# Substitutions in an antibody Fv against a DUF6794 domain-containing protein

Target, a DUF6794 domain-containing protein: MNKFLTPDEIAAVVFSRMNESDLNAVRTDAPTAEDMIRYHHGIGTSIRNEFGLWDAGNPHVKVDAAPNAQGVIDDPMFPDQVSHEILKKVWALVQTKTAA

Starting Fv, numbered sequentially along each chain: VH: EVQLQESGPSLVKPSQTLSLTCSVTGDSISSYDWSWIRKFPGNKLEYMGYINLFSYKEYHPSLKSRISITRDTSKNQHYLQLSSVTTEDTATYYCANVSFDYWGEGTLVTVSA VL: DIVLTQSPATLSVTPGDSVSLSCRASQSVYRKLHWYQQKSHESPRLLIKYASTRESGIPSRFSGSGSGTDFTLSINSVETEDFGMYFCQQEKSNDITFGGGTKLEIK

Here is the predicted structure of the unmutated complex.
């Protein structure tokens, strides 16, 4: 049994929980996928915690990735980067849904 | 500039519900995720939980049975309710965004008979 | 639960002294450790994020170092406006936690 969801599966779960107000907030406040960074410390934190992105056994992350010269961990598999990619996938799903 | 201000009673009796309001100016509360933090006598800070726009609420496990964080977008406010308070809940209560770059001024709440 | 232990509890210094404040985590938080200053009757102010990155507007006399479990906030040549409380905070886990604080006071 696979204990950990893929990034695409996580995005689908998050999207399935969004009500109309959530959809409208994203449409208004995140005009591009990269603007989803505004949610990094809110919903992004929830994603990292709920879906096991801090679990060393999770094959979709590298919890111990090394920092770069600026002291920032920018490895694409670090939990922060994985959750940001998940948020951008959620953004893409929001674009597929017609505003009421 | 985003500004936050806590309001509510300064004195609450044991067993009652503590209710606080965070009023936000300078932007819509729908643009951010909001949290509550408290500072006990002796300077210990405790993160209490948060509310976001994606139907997620997450609370500190020790408070989970007594805490509720809600919002009202029409008033641009978010709220803390803490039920069944005891003297151990005496603290200065702060609202903040979840990245902690915006903090309210804090409001002291004393729980005593 | 990730416990952050700050030491010393109180540090008495004269302006111009250089000091180091310690924060130790009960398990690795990688570099997800942040430092805050709180002056009397004020709300906390973010100083250092991700162990070593100064927040915009923070004087260069503040610096942070460390990773994993052992972290240090250094203040080079303390100024009178620096007196107050200093807290570390981690965000690696569900239970965001703060250290118990270090009070920096005038000798």
């Amino acid at each position: 049994m696979n204990k950990f969801l893929t990034p695409d599966e996580i995005a689908a779960v998050v999207f399935s929980r969004m009500n109309e107000s959530d959809l409208n907030a994203v449409r208004t406040d995140a005009p591009t996928a990269e603007d989803m960074i505004r949610y990094h410390h809110g919903i992004g934190t929830s994603i990292r915690n709920e879906f096991g992105l801090w679990d060393a056994g999770n094959p979709h992350v590298k919890v111990d990735a090394a920092p770069n010269a600026q002291g920032v961990i920018d490895d694409p598999m670090f939990p922060d980067q994985v959750s940001h990619e998940i948020l951008k996938k959620v953004w893409a799903l929001v674009q597929t849904k017609t505003a009421a | 500039e985003v500004q936050l201000q806590e309001s509510g009673p300064s004195l609450v009796k044991p067993s009652q519900t503590l209710s606080l309001t965070c009023s936000v100016t300078g932007d819509s509360i729908s643009s951010y995720d909001w949290s509550w933090i408290r500072k006990f006598p002796g300077n210990k800070l405790e993160y209490m939980g948060y509310i976001n726009l994606f139907s997620y609420k997450e609370y500190h496990p020790s408070l989970k049975s007594r805490i509720s964080i809600t919002r009202d977008t029409s008033k641009n406010q978010h709220y803390l309710q803490l039920s069944s308070v005891t003297t151990e809940d005496t603290a200065t209560y702060y609202c903040a965004n979840v990245s902690f770059d915006y903090w309210g001024e804090g409001t002291l709440v004393t729980v005593s008979a | 639960d990730i416990v952050l232990t700050q030491s010393p509890a109180t540090l008495s210094v004269t302006p111009g002294d250089s000091v180091s404040l310690s924060c130790r985590a009960s398990q690795s938080v990688y570099r997800k450790l942040h430092w805050y200053q709180q002056k009397s009757h004020e709300s906390p102010r973010l100083l250092i994020k991700y162990a070593s990155t100064r927040e915009s507007g923070i004087p260069s006399r503040f610096s942070g170092s460390g990773s994993g479990t052992d972290f240090t906030l250094s203040i080079n040549s303390v100024e009178t406006e620096d007196f107050g409380m200093y807290f570390c905070q981690q965000e690696k886990s569900n239970d965001i936690t703060f250290g118990g604080g270090t009070k920096l006071e005038i000798k």

All structures and binding effects here came from computation, not from experiment.

## The heavy-chain loops and CDR-L3

The first variant paired heavy Y56F with light N94R. Heavy Y56, in CDR-H2, lay against target R17 and I43, while light N94, in CDR-L3, hydrogen-bonded through its backbone to target N49. The prediction flagged the pair as possibly neutral for affinity. The variant's pose was uncertain, and the starting design remained the template, the design on which the next substitutions were made.

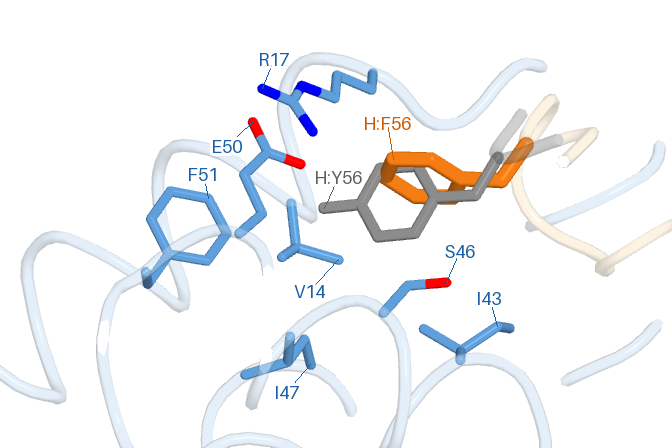
Heavy Y56F near target R17, I43 and S46, with the old side chain gray, the new one orange and target residues blue. Only one of the repeated predictions is pictured each time, with dashes for its possible hydrogen bonds; the text goes by what most predictions agree on, which may be fewer bonds.

Heavy S31E replaced a CDR-H1 serine that only grazed target R38. I'd call it a loser for predicted binding. No reliable pose emerged, but repulsion from nearby target D29 may have outweighed any attraction to R38.

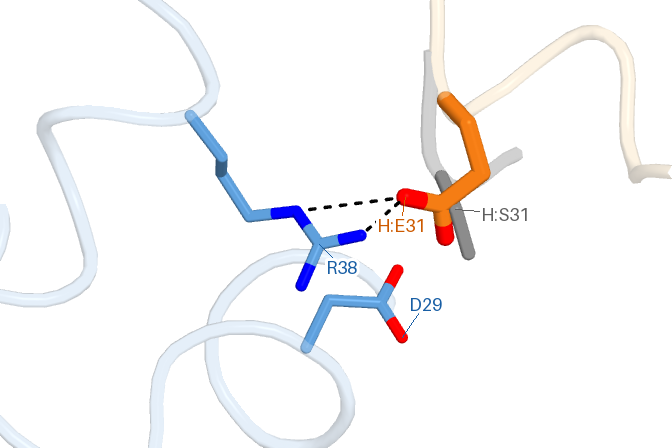
Heavy S31E with target D29 and R38.

Heavy L53I and Y56W came together in CDR-H2, where the leucine rested on target A25 and Y39 and the tyrosine on R17 and I43. In this variant, the modelled interaction was preserved. The isoleucine met target Y39 and I43, and the larger tryptophan spanned V14, R17 and S46. Heavy N52 gained a hydrogen bond to target S46, while heavy F54 lost touch with target V26. These exchanges apparently balanced out, and neither substitution was kept.

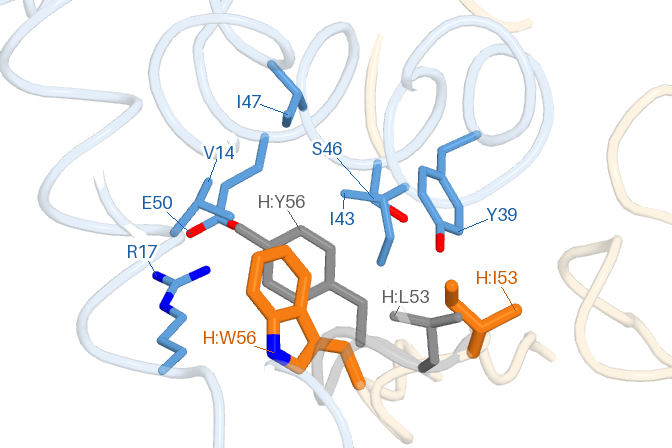
Heavy Y56W and L53I among target V14, R17, Y39, I43 and S46.

Heavy V98P altered a CDR-H3 valine that leaned on target H41. The variant was predicted to leave the binder about as able to bind, and was not adopted. Its placement was unclear, though proline, being small and nonpolar too, may have covered the same spot.

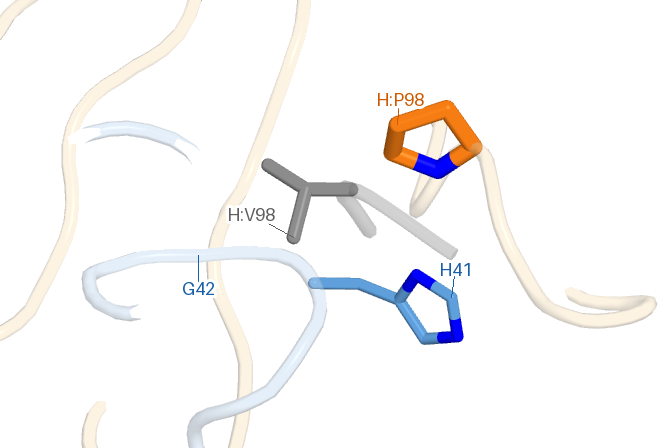
Heavy V98P, laid onto the template's pose, beside target H41 and G42.

Heavy Y32G removed a CDR-H1 ring with no steady target contact, and light S93N enlarged a CDR-L3 serine that brushed target N49. Relative to the template, this was computed to be a roughly equal binder, and it was set aside. The pose was unresolved, but probably neither original side chain had contributed much.

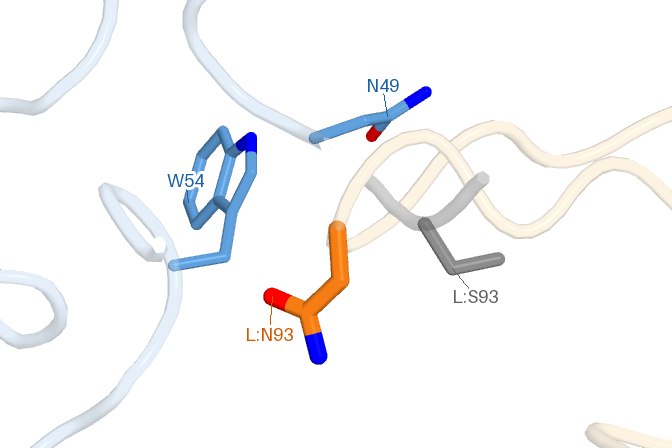
Light S93N near target N49 and W54.

Heavy S55D put an acid in place of a CDR-H2 serine that had no consistent hold on the target. The prediction flagged a possible affinity loss. Without a dependable pose the cause was uncertain, though the carboxylate could have been repelled by nearby target D22.

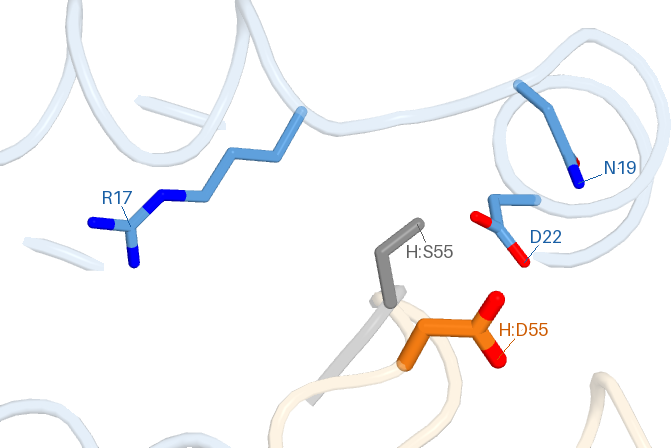
Heavy S55D with target R17, N19 and D22.

Heavy S30N and S31D changed neighboring CDR-H1 serines that skimmed target D29 and R38, respectively. I'd call the pair a loser in modelled binding. No clear pose resulted and the two effects could not be separated, but a second setback with an acid at heavy 31 was consistent with repulsion from target D29.

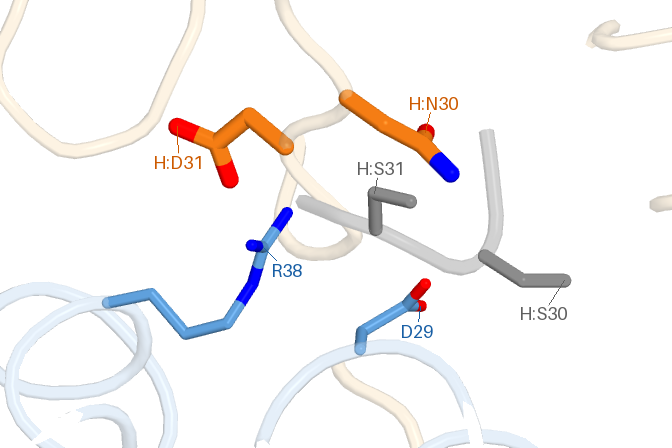
Heavy S31D and S30N, laid onto the template's pose, near target D29 and R38.

## CDR-L1 and the loops around the target's helices

Light Y30K exchanged a CDR-L1 tyrosine that lay against V63, in a target loop. In this variant, the predicted interaction was weakened. The lysine could not be placed with confidence; a flexible, charged chain was presumably a poorer cover for valine than an aromatic ring.

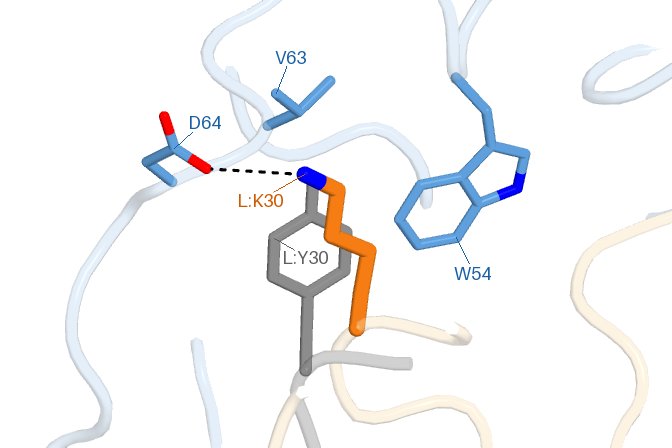
Light Y30K near target W54, V63 and D64.

Heavy N52D and light N94E each turned an asparagine into an acid. The first had touched target I43, and the second had touched and hydrogen-bonded to target N49. The variant was expected to leave the binder less able to bind. Its pose was doubtful. Burying a charge against isoleucine may have been costly, but either substitution could have been responsible.

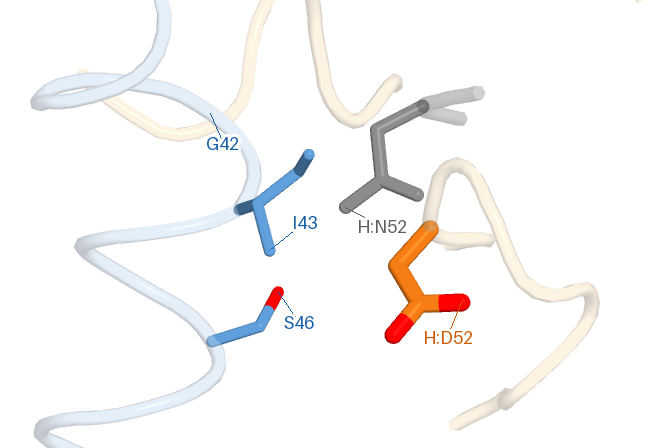
Heavy N52D beside target G42, I43 and S46.

Light K32E reversed the charge of a CDR-L1 lysine that rested on target W54, close to the likewise positive R48. Against the template, it was predicted to be a far stronger binder. The glutamate kept the W54 contact, though it sat near another like charge, target D80. Elsewhere, heavy S30 gained a hydrogen bond to target D29, and heavy Y50 settled against target G42 and hydrogen-bonded to its backbone. Relief of the repulsion from R48 was the likely cause, evidently worth more than any cost from D80. This variant became the template.

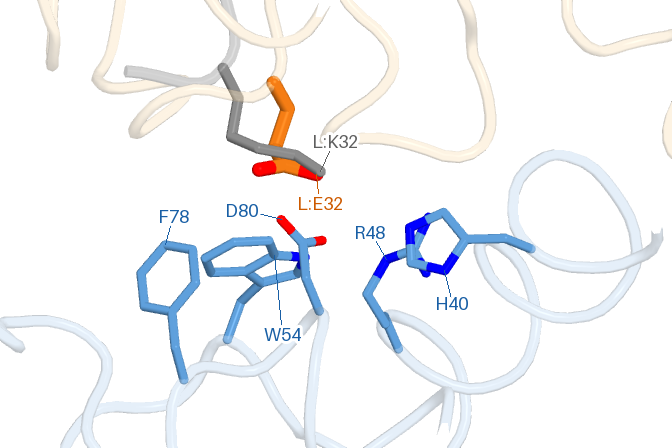
Light K32E among target R48, W54 and D80.

## CDR-H2, CDR-L2 and the target's H40–I43 stretch

Heavy S55N replaced a serine that, in the new template, lightly touched target N19 and D22. The prediction flagged it as possibly making no difference to affinity. Asparagine made the same faint contacts, and the bond from heavy S30 to target D29 disappeared. Tolerance of the amide suggested that charge had been the trouble with aspartate here, although the templates differed. The serine stayed.

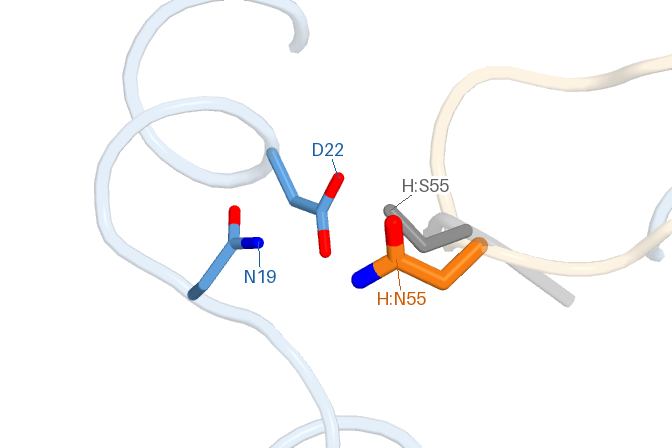
Heavy S55N next to target N19 and D22.

Light Y50M changed a CDR-L2 tyrosine that hydrogen-bonded to target H40 and H41 and pressed against H41. I'd call it a loser for predicted binding, by a wide margin. No trustworthy pose was found. Methionine offered neither a hydroxyl nor a flat ring, so it probably could not engage the histidines in the same way.

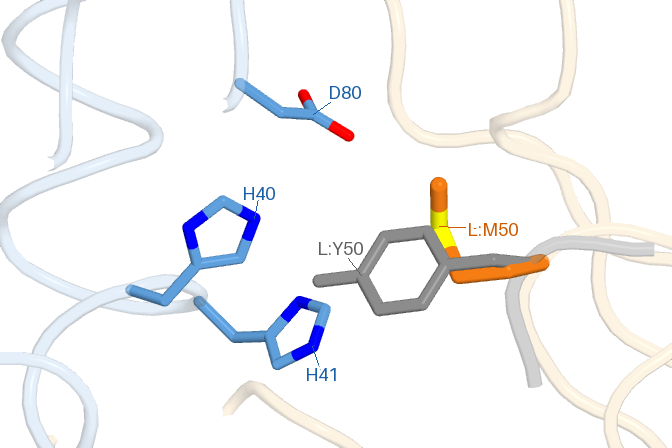
Light Y50M with target H40, H41 and D80.

Light Y50N, at that same histidine contact, was combined with heavy D33F in CDR-H1, where the aspartate touched target G42 and hydrogen-bonded to the I43 backbone. In this variant, the computed interaction was greatly weakened, and the pose was indeterminate. Phenylalanine's side chain could not form the backbone bond, and asparagine may have been too short to reach the histidines. Either loss might have sufficed.

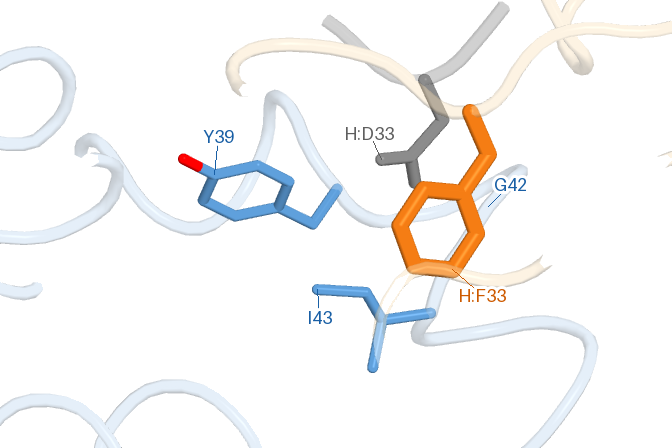
Heavy D33F against target Y39, G42 and I43.

Light Y50R put a long, positive side chain in place of the tyrosine at target H40 and H41. It was predicted to leave the binder much less able to bind. The structure was again uncertain, but since arginine had ample length and hydrogen-bond donors, the site seemed to need tyrosine's particular combination of ring and hydroxyl.

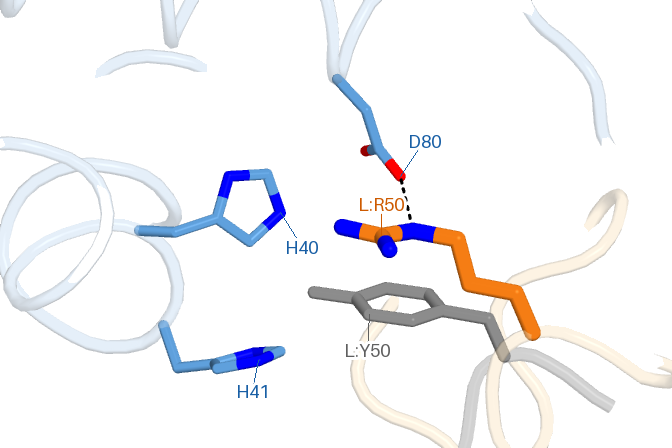
Light Y50R with target H40, H41 and D80.

## Contacts from target D22 to R48 and W54

Heavy S30Y replaced the serine bonded to target D29. With it came light E91K, reversing a CDR-L3 glutamate that formed a salt bridge with target R48 and both touched and hydrogen-bonded to H41. Compared with the template, this was modelled as a far weaker binder, with no settled pose. Turning the salt bridge into a repulsion was a plausible cause, although the bulky tyrosine could have contributed.

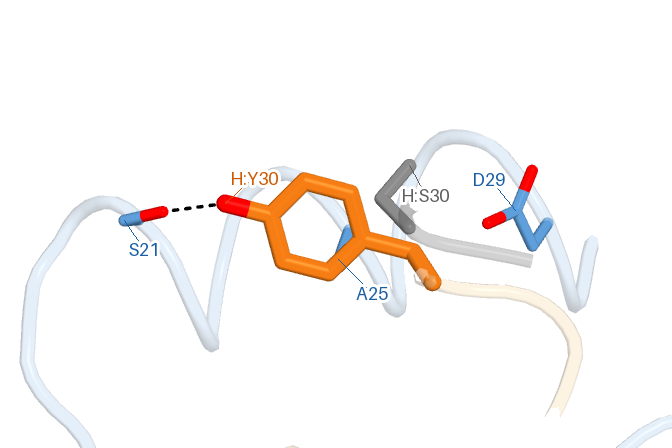
Heavy S30Y near target S21, A25 and D29.

Heavy L53Y enlarged the CDR-H2 leucine, which in this template nestled against target D22 and Y39. The prediction flagged a possible affinity loss, and a large one. The variant could not be positioned reliably. Since isoleucine had been accommodated earlier, alongside heavy Y56W, the space may have suited a compact aliphatic group but not a long, rigid ring.

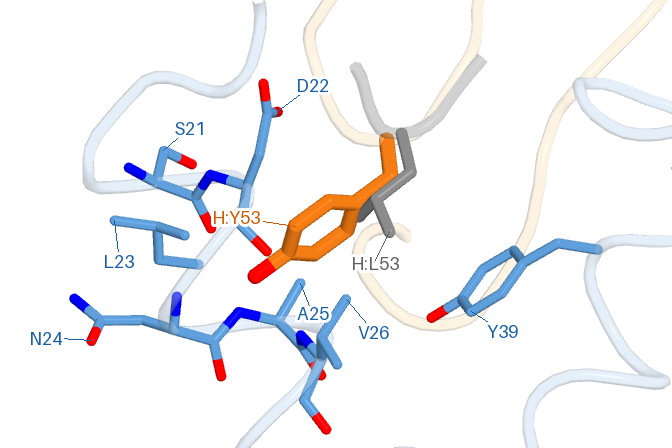
Heavy L53Y, laid onto the template's pose, among target D22, A25, V26 and Y39.

Heavy S30T added a methyl group to the serine bonded to target D29, while light E32K restored lysine where glutamate lay on target W54, near D80. I'd call the pair a loser by a long way in predicted binding. The pose was ambiguous and the threonine was never tried alone, but renewed repulsion from target R48 fitted the earlier result at light 32.

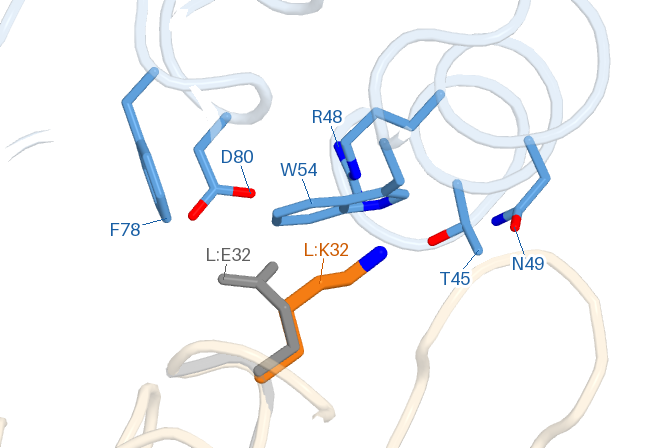
Light E32K, laid onto the template's pose, near target R48, W54 and D80.

Heavy D33E lengthened the acid that touched target G42 and bonded to the I43 backbone, and heavy S99G removed a CDR-H3 side chain resting on target H41. In this variant, the predicted interaction was strengthened. The glutamate lay against both G42 and I43 and hydrogen-bonded to the backbone of each. The glycine made only glancing contact with H41, and heavy L53 parted from target D22. The longer acid may have reached the backbone amides more comfortably, or the glycine may have let CDR-H3 adjust; neither was tested alone. Both were kept.

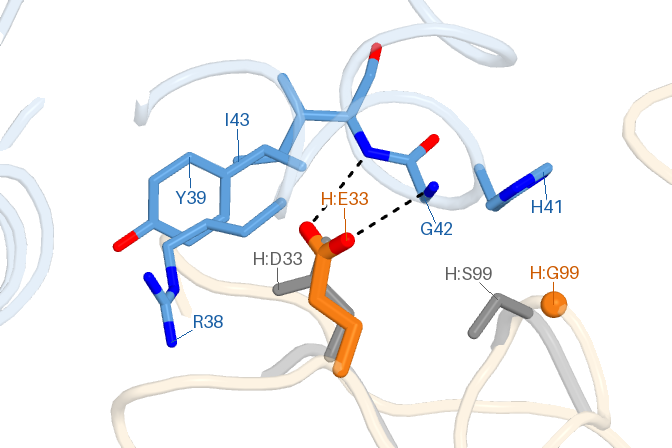
Heavy D33E and S99G beside target Y39, H41, G42 and I43.

## The interface as a whole

The best design carried light K32E, heavy D33E and heavy S99G. It was predicted to bind far better than the starting Fv, with a confidently modelled interface.

Final Fv: VH: EVQLQESGPSLVKPSQTLSLTCSVTGDSISSYEWSWIRKFPGNKLEYMGYINLFSYKEYHPSLKSRISITRDTSKNQHYLQLSSVTTEDTATYYCANVGFDYWGEGTLVTVSA VL: DIVLTQSPATLSVTPGDSVSLSCRASQSVYRELHWYQQKSHESPRLLIKYASTRESGIPSRFSGSGSGTDFTLSINSVETEDFGMYFCQQEKSNDITFGGGTKLEIK

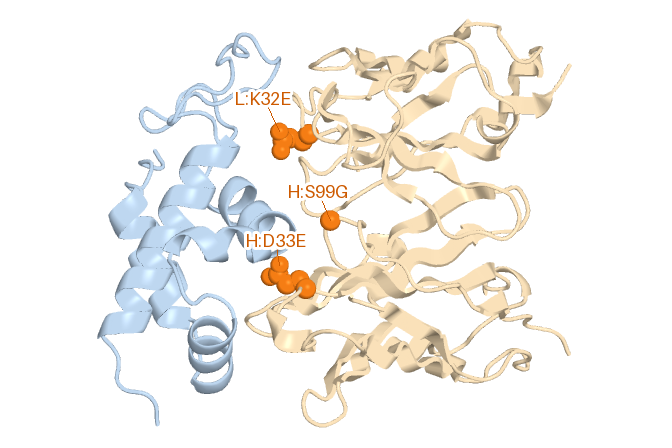
The final complex, with the target pale blue, the binder pale orange and side chains that differ from the start as orange spheres.

The predictions favored a binder built around the target's helical H40–I43 stretch and R48. At heavy 33 they favored an acid bonding to the target's G42 and I43 backbone, best as glutamate together with glycine at heavy 99. At light 50 they favored tyrosine against the two histidines, over methionine or arginine. Near target R48 they favored glutamate at light 91 for the salt bridge, and glutamate rather than lysine at light 32.

Around this center, nonpolar surfaces carried much of the modelled interface: a compact aliphatic residue at heavy 53 on target Y39 and I43, heavy F54 on target V14, M18 and I43, and an aromatic ring at light 30 on target W54 and V63. Heavy Y50 added a hydrogen bond to target S46, and the small, neutral heavy S31 added one to target D29.

The predictions argued against positive charge facing target R48, a long ring at heavy 53, and acids at heavy 31 or 55, near target D29 and D22. The charge they favored thus depended on the patch of target that each side chain faced.